Designing a nanobody against a SnoaL-like domain protein

The target is a SnoaL-like domain-containing protein from Mycobacteriaceae: MSSVADTVRRYVQLLGSGSADELTALFTHDATVEDPVGSGVRRGHDAIRELYRRIEKQDRAVELLSLHVNGAEAAFLARLTVITDGARISIDGIDVMAFDEHARITSMRAFWSPPG

The starting nanobody, numbered sequentially along its chain, is: QVQLQESGGGLVQAGGSLRLSCAASGNTRGILNTGWYRQAPGKERELVASIERSGSTNYADSVKGRFTISRDNAKNTVYLQMNSLKPEDTAVYYCAAIRIADVETSWHGAILEGYWGQGTQVTVSS

All structures here are computed rather than measured, so every effect on binding is a prediction.

Round 1 makes Asn58Asp/Leu112Phe/Gly114Arg. The binder's Asn58, in CDR2, has no consistent partner, while in CDR3 Leu112 rests on target Val82 and Gly114 grazes Thr84. The result is expected to be a stronger binder and becomes the parent sequence. Phe112 spans target Val82 and Ile89, and Arg114 forms a salt bridge with Asp85 and a hydrogen bond to the Thr84 backbone. Asp58 finds no partner here. Better hydrophobic coverage and a new charge pair probably help, though their shares cannot be separated.

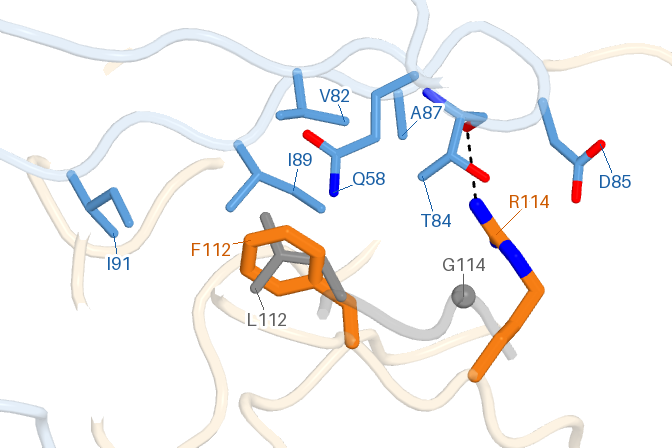
Leu112Phe and Gly114Arg near target Val82, Thr84, Asp85 and Ile89, with old side chains gray, new ones orange and target residues blue. Throughout, dashed lines are the polar contacts of just the one model drawn; some don't hold up in repeat predictions, and the text doesn't count them.

Round 2 tries Arg53Tyr/Trp107Leu. Arg53 in CDR2 lies against target Pro115. Trp107 in CDR3 contacts target Leu15, Ala78, Leu80, Ile91, Asp92, Gly93 and Trp112, and hydrogen-bonds to Asp35 and the Ile91 backbone. This design is expected to be a weaker binder. Tyr53 still meets Pro115, but Leu107 retains only Ile91, Trp112 and the main-chain bond to Asp35. Either change could be responsible.

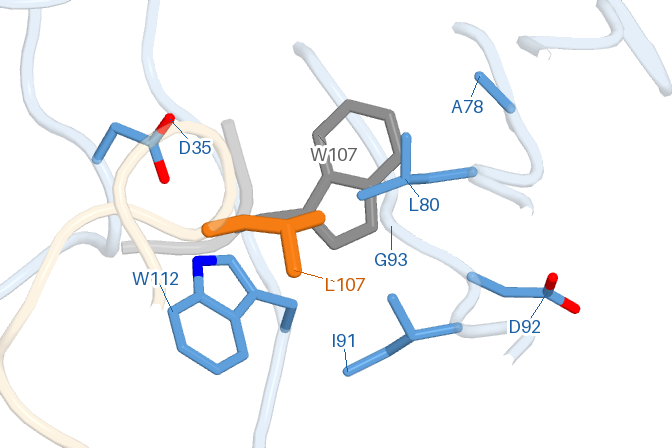
Trp107Leu among target Asp35, Leu80, Ile91, Gly93 and Trp112.

Round 3 combines Glu52Leu/Trp107Leu/Phe112Leu. Glu52 in CDR2 touches target Arg88 and hydrogen-bonds to Ser90, Trp107 occupies its pocket, and Phe112 covers target Val82 and Ile89. A much weaker binder is expected. The complex cannot be placed reliably, so its new contacts are unknown. Leucine cannot supply the glutamate's hydrogen bonds, which is one plausible cause.

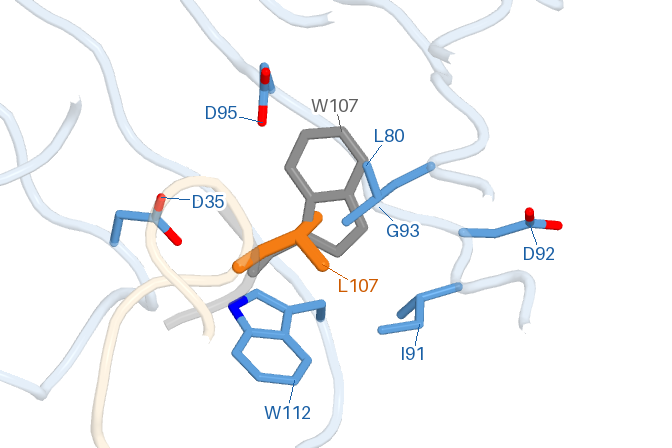
Trp107Leu with target Asp35, Ile91, Asp95 and Trp112.

Round 4 introduces Leu32Pro/Ile98Asn/Trp107Tyr. Leu32 in CDR1 touches target Ile89, Ile91 and Pro115, Ile98 in CDR3 also meets Ile89, and Trp107 sits as before. The variant is expected to be a far weaker binder. Tyr107 keeps much of the pocket and hydrogen-bonds to the backbone of target Ala78 and Leu80. Pro32 loses Ile91, however, and Asn98 puts a polar amide against Ile89, so this hydrophobic patch may be less well covered.

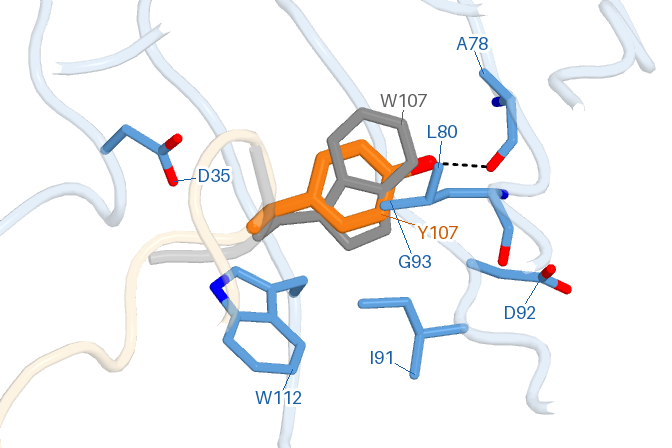
Trp107Tyr among target Ala78, Leu80, Ile91 and Trp112.

Round 5 pairs Thr105Val/Trp107Leu, both in CDR3. Thr105 touches target Pro114 and bonds through its main chain to target Trp112, which Trp107 also contacts. The design is expected to be a comparable binder, and the parent sequence stays. Val105 trades that bond for nonpolar contact with Trp112, while Leu107 reaches target Leu80, Gly93, Ala110 and Trp112. The large indole seems dispensable, which shifts suspicion in round 2 toward Tyr53.

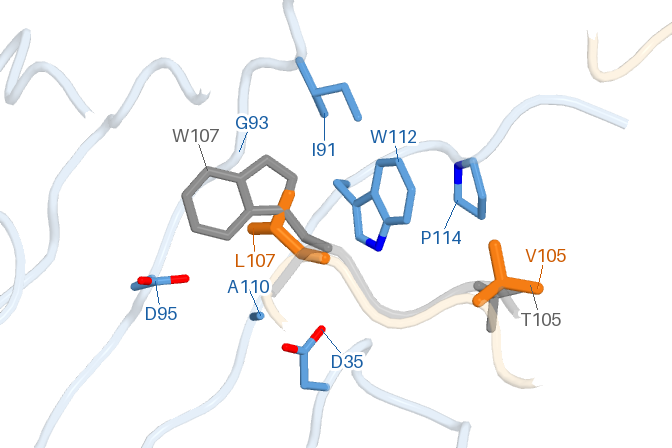
Thr105Val and Trp107Leu near target Gly93, Ala110, Trp112 and Pro114.

Round 6 tests Trp107Leu/Ala110Leu. Trp107 has its broad pocket contacts, whereas the binder's Ala110, also in CDR3, offers only a main-chain hydrogen bond to target Gln58. This one is expected to be a stronger binder, and both changes enter the parent sequence. Leu110 keeps the Gln58 bond and joins Leu107 against target Trp112. Since Leu107 brought no gain in its earlier combinations, the added hydrophobic contact from Leu110 is the likelier contributor, although it is not tested alone.

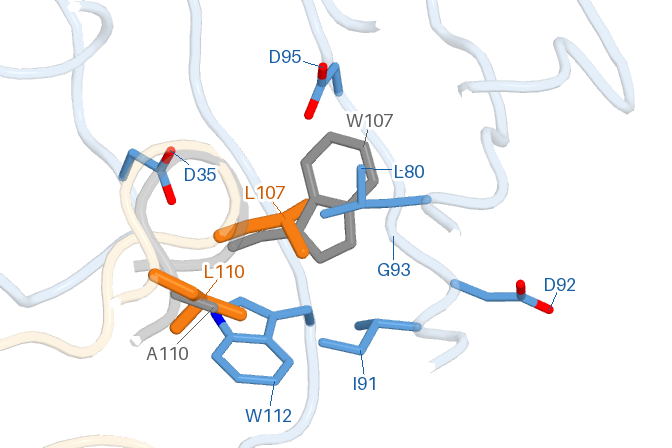
Trp107Leu and Ala110Leu near target Asp35, Leu80, Ile91 and Trp112.

Round 7 makes Arg29Leu/Leu107Thr/Gly109Glu. Arg29 in CDR1 touches target Gly116, Leu107 contacts Ile91, Gly93 and Trp112, and Gly109 in CDR3 skims the helix bearing Leu51, Arg54 and Ile55. The expectation is a much weaker binder. Glu109 gains a salt bridge to target Arg54 and Thr107 an extra hydrogen bond to Asp35, but Thr107 leaves Ile91 and Gly93, and Leu29 hardly reaches the target. The polar gains probably cannot repay the lost packing, and replacing glycine may strain the loop.

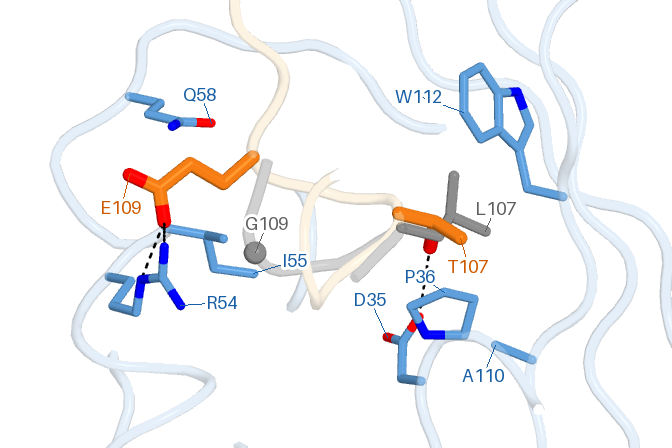
Leu107Thr and Gly109Glu near target Asp35, Arg54, Ile55 and Trp112.

Round 8 brings Asn33Ile/Thr105Arg/Phe112Trp. Asn33 in CDR1 hydrogen-bonds to the backbone of target Arg88, Thr105 bonds to target Trp112, and Phe112 lies over Val82 and Ile89. Together they are expected to give a weaker binder. Arg105 keeps its main-chain bond, and the new tryptophan adds target Ile91. Ile33 swaps its hydrogen bond for contact with Ile89, and the binder's Glu52 loses a bond to Ser90, so poorer polar pairing along this strand may be the cost.

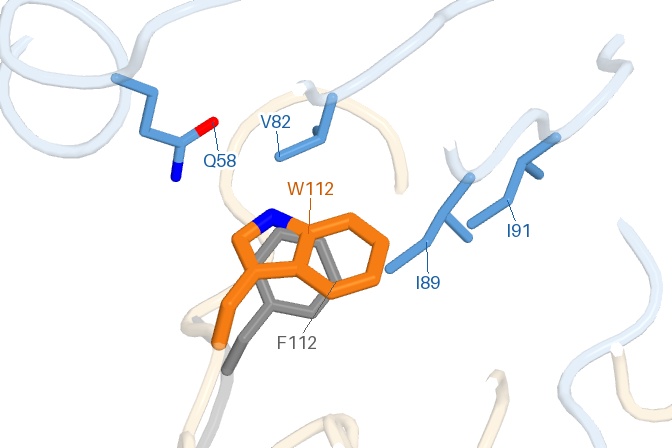
Phe112Trp beside target Gln58, Val82, Ile89 and Ile91.

Round 9 tries Thr105His/Phe112Tyr, again altering the residue bonded to target Trp112 and the ring over Val82 and Ile89. It is expected to be a weaker binder than the parent sequence. His105 touches target Trp112 and Pro114 without the main-chain bond, Tyr112 adds Thr84, and the binder's Leu110 shifts from Trp112 to Ile91. That shift may matter, but the contacts give no clear explanation.

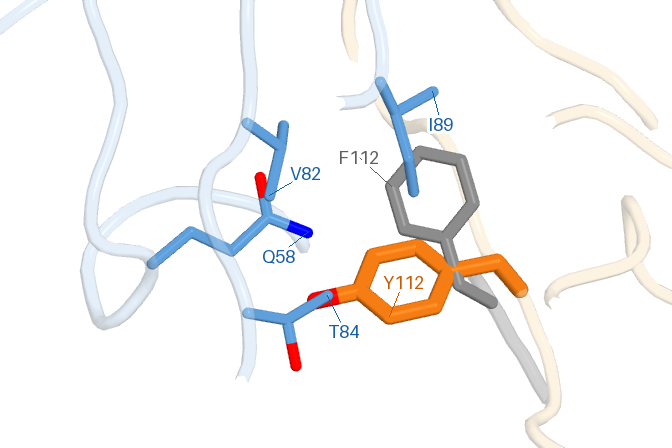
Phe112Tyr beside target Val82, Thr84 and Ile89.

Round 10 makes Arg53Leu/Leu107Phe, where Arg53 meets target Pro115 and Leu107 contacts Ile91, Gly93 and Trp112. A weaker binder is expected. Leu53 keeps Pro115, and Phe107 extends to target Ala78, Leu80 and Asp92. Meanwhile the binder's Glu104 loses its salt bridge to Arg54, and Thr105 its bond to Trp112. Filling more of the pocket may come at the expense of the neighboring loop.

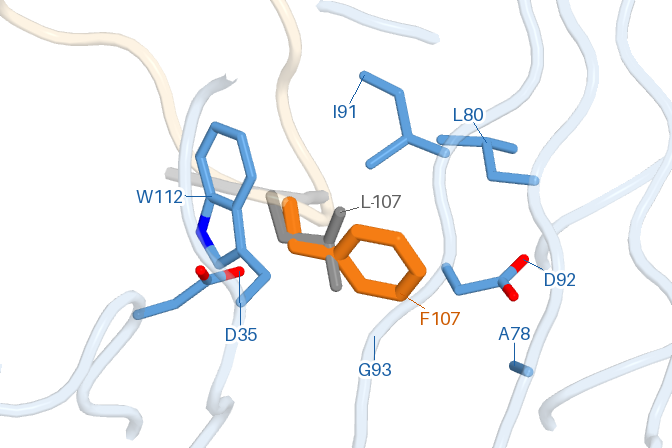
Leu107Phe among target Ala78, Leu80, Ile91, Asp92 and Trp112.

Round 11 combines Asp58Trp/Gly109Asp/Arg114Lys. In the current parent sequence Asp58 forms a salt bridge with target Arg88, Gly109 lies lightly against the Arg54 helix, and Arg114 pairs with Asp85. The design is expected to be a far weaker binder. Lys114 preserves its salt bridge, but Trp58 has no lasting contact. Asp109 pairs with target Arg54 while the binder's Glu104 lets go of it. The lost Arg88 pairing and the replaced glycine are both plausible causes.

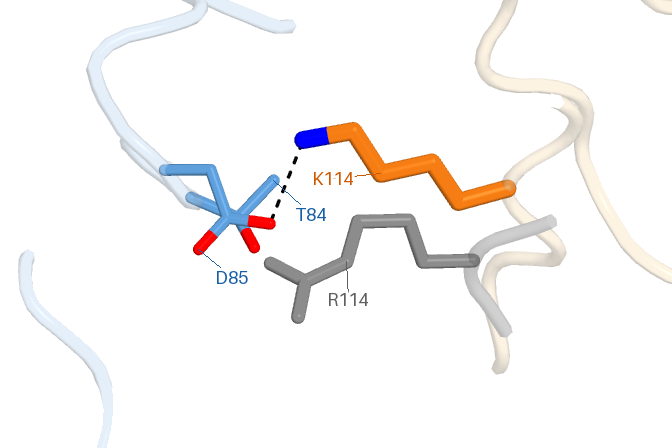
Arg114Lys beside target Thr84 and Asp85.

Round 12 tests Glu52Ile/His108Tyr. Glu52 lies along target Arg88 and Ile89 and hydrogen-bonds to Ser90. His108 in CDR3 touches target Leu15 and Tyr52 and bonds to Asp35 and Asp95. The pair is expected to yield a much weaker binder. Ile52 disengages, while Tyr108 keeps Leu15 and Asp95 but leaves Asp35 and Tyr52 for Ile55, Arg60 and Val62. The larger ring probably displaces the loop, and the Ser90 bonds are gone too.

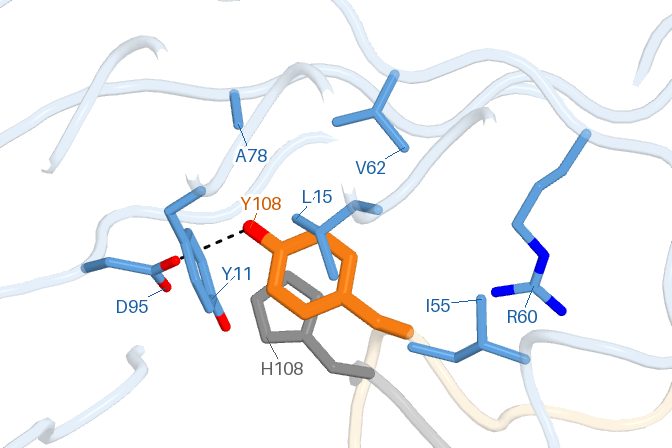
His108Tyr among target Leu15, Ile55, Arg60, Val62 and Asp95.

Round 13 introduces Arg29Ser/Leu110Asp. Arg29 touches target Gly116, and Leu110 rests against Trp112 while bonding to Gln58. Here a far weaker binder is expected. Ser29 only brushes target Pro115, and Asp110 holds no contact. A carboxylate is probably a poor match for the aromatic surface that leucine covered, though the loss at position 29 may contribute.

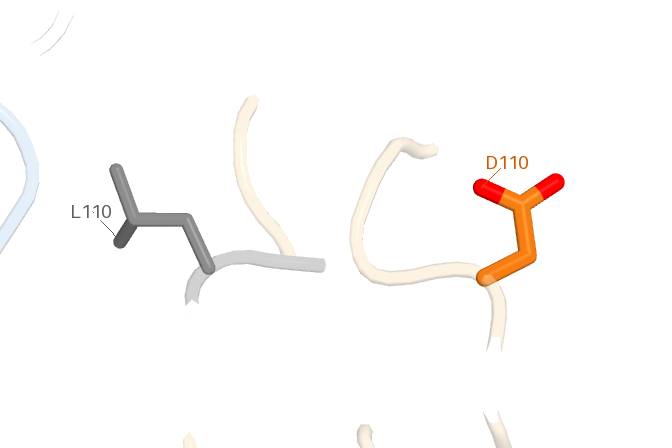
Leu110Asp with the old binder laid onto the new pose, where no target residue is near enough to be drawn.

Round 14 pairs Arg53Pro/Phe112Trp, changing the residues against target Pro115 and over Val82 and Ile89. It is expected to be about as strong a binder as the parent sequence, which is retained. Pro53 still meets Pro115, and the new tryptophan adds target Gln58 and Thr84. Arginine at 53 thus seems inessential, and the other changes in round 8 look more suspect than the tryptophan.

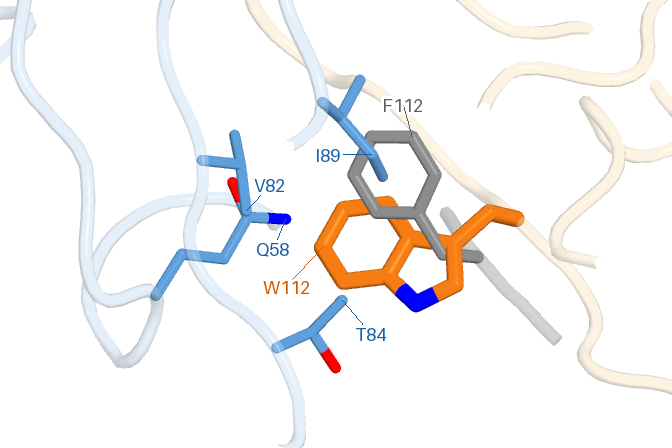
Phe112Trp beside target Gln58, Val82, Thr84 and Ile89.

Round 15 makes Asp58Trp/His108Val/Gly109Trp. Asp58 pairs with target Arg88, His108 bonds to Asp35 and Asp95, and Gly109 skims the helix. This variant is expected to be a much weaker binder. Val108 contacts target Leu15, Leu51, Tyr52 and Ile55, and Trp109 lies against Arg54 and Ile55, while Trp58 again lacks a partner. The added nonpolar contact apparently cannot replace the lost hydrogen bonds and salt bridge.

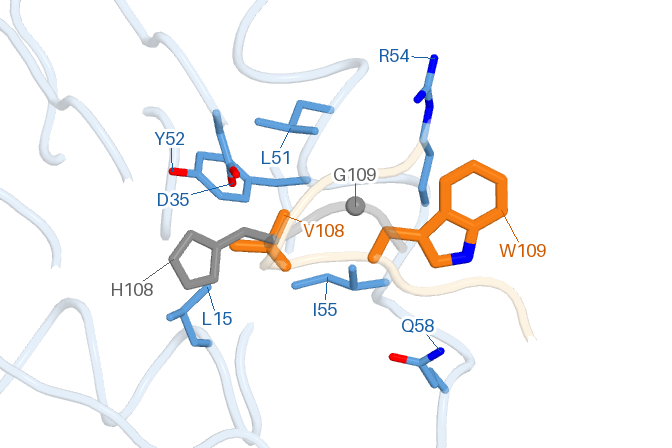
His108Val and Gly109Trp near target Leu15, Asp35, Tyr52, Arg54 and Ile55.

The best design is the parent sequence from round 6, carrying Asn58Asp/Trp107Leu/Ala110Leu/Leu112Phe/Gly114Arg. It has a confidently modeled interface and is expected to be a far stronger binder than the starting nanobody.

Its sequence is: QVQLQESGGGLVQAGGSLRLSCAASGNTRGILNTGWYRQAPGKERELVASIERSGSTDYADSVKGRFTISRDNAKNTVYLQMNSLKPEDTAVYYCAAIRIADVETSLHGLIFERYWGQGTQVTVSS

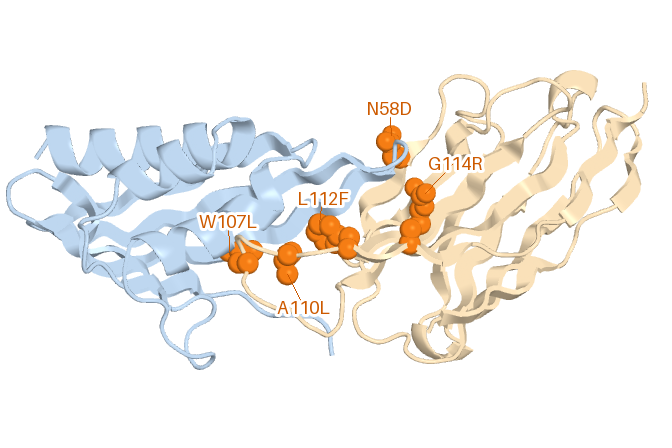
The final complex, with the target pale blue, the binder pale orange and side chains that differ from the start as orange spheres.

The predictions favor a CDR3 that combines moderate hydrophobic bulk with well-placed polar groups. Leucines at binder positions 107 and 110 cover target Trp112, His108 bonds to target Asp35 and Asp95, and phenylalanine, or perhaps tryptophan, at binder position 112 covers Val82 and Ile89. The binder's Leu32 and Ile98 complete the cover over Ile89. Around these, the favored binder pairs Arg114 with target Asp85, Asp58 with Arg88, Glu104 with Arg54 and Glu52 with Ser90.

The predictions disfavor small polar or charged side chains at binder positions 98, 107 and 110, hydrophobic ones at 52 and 58, and replacement of Arg29, His108 or Gly109, even when new contacts appear. Because every change came with others, these preferences are inferences from combinations.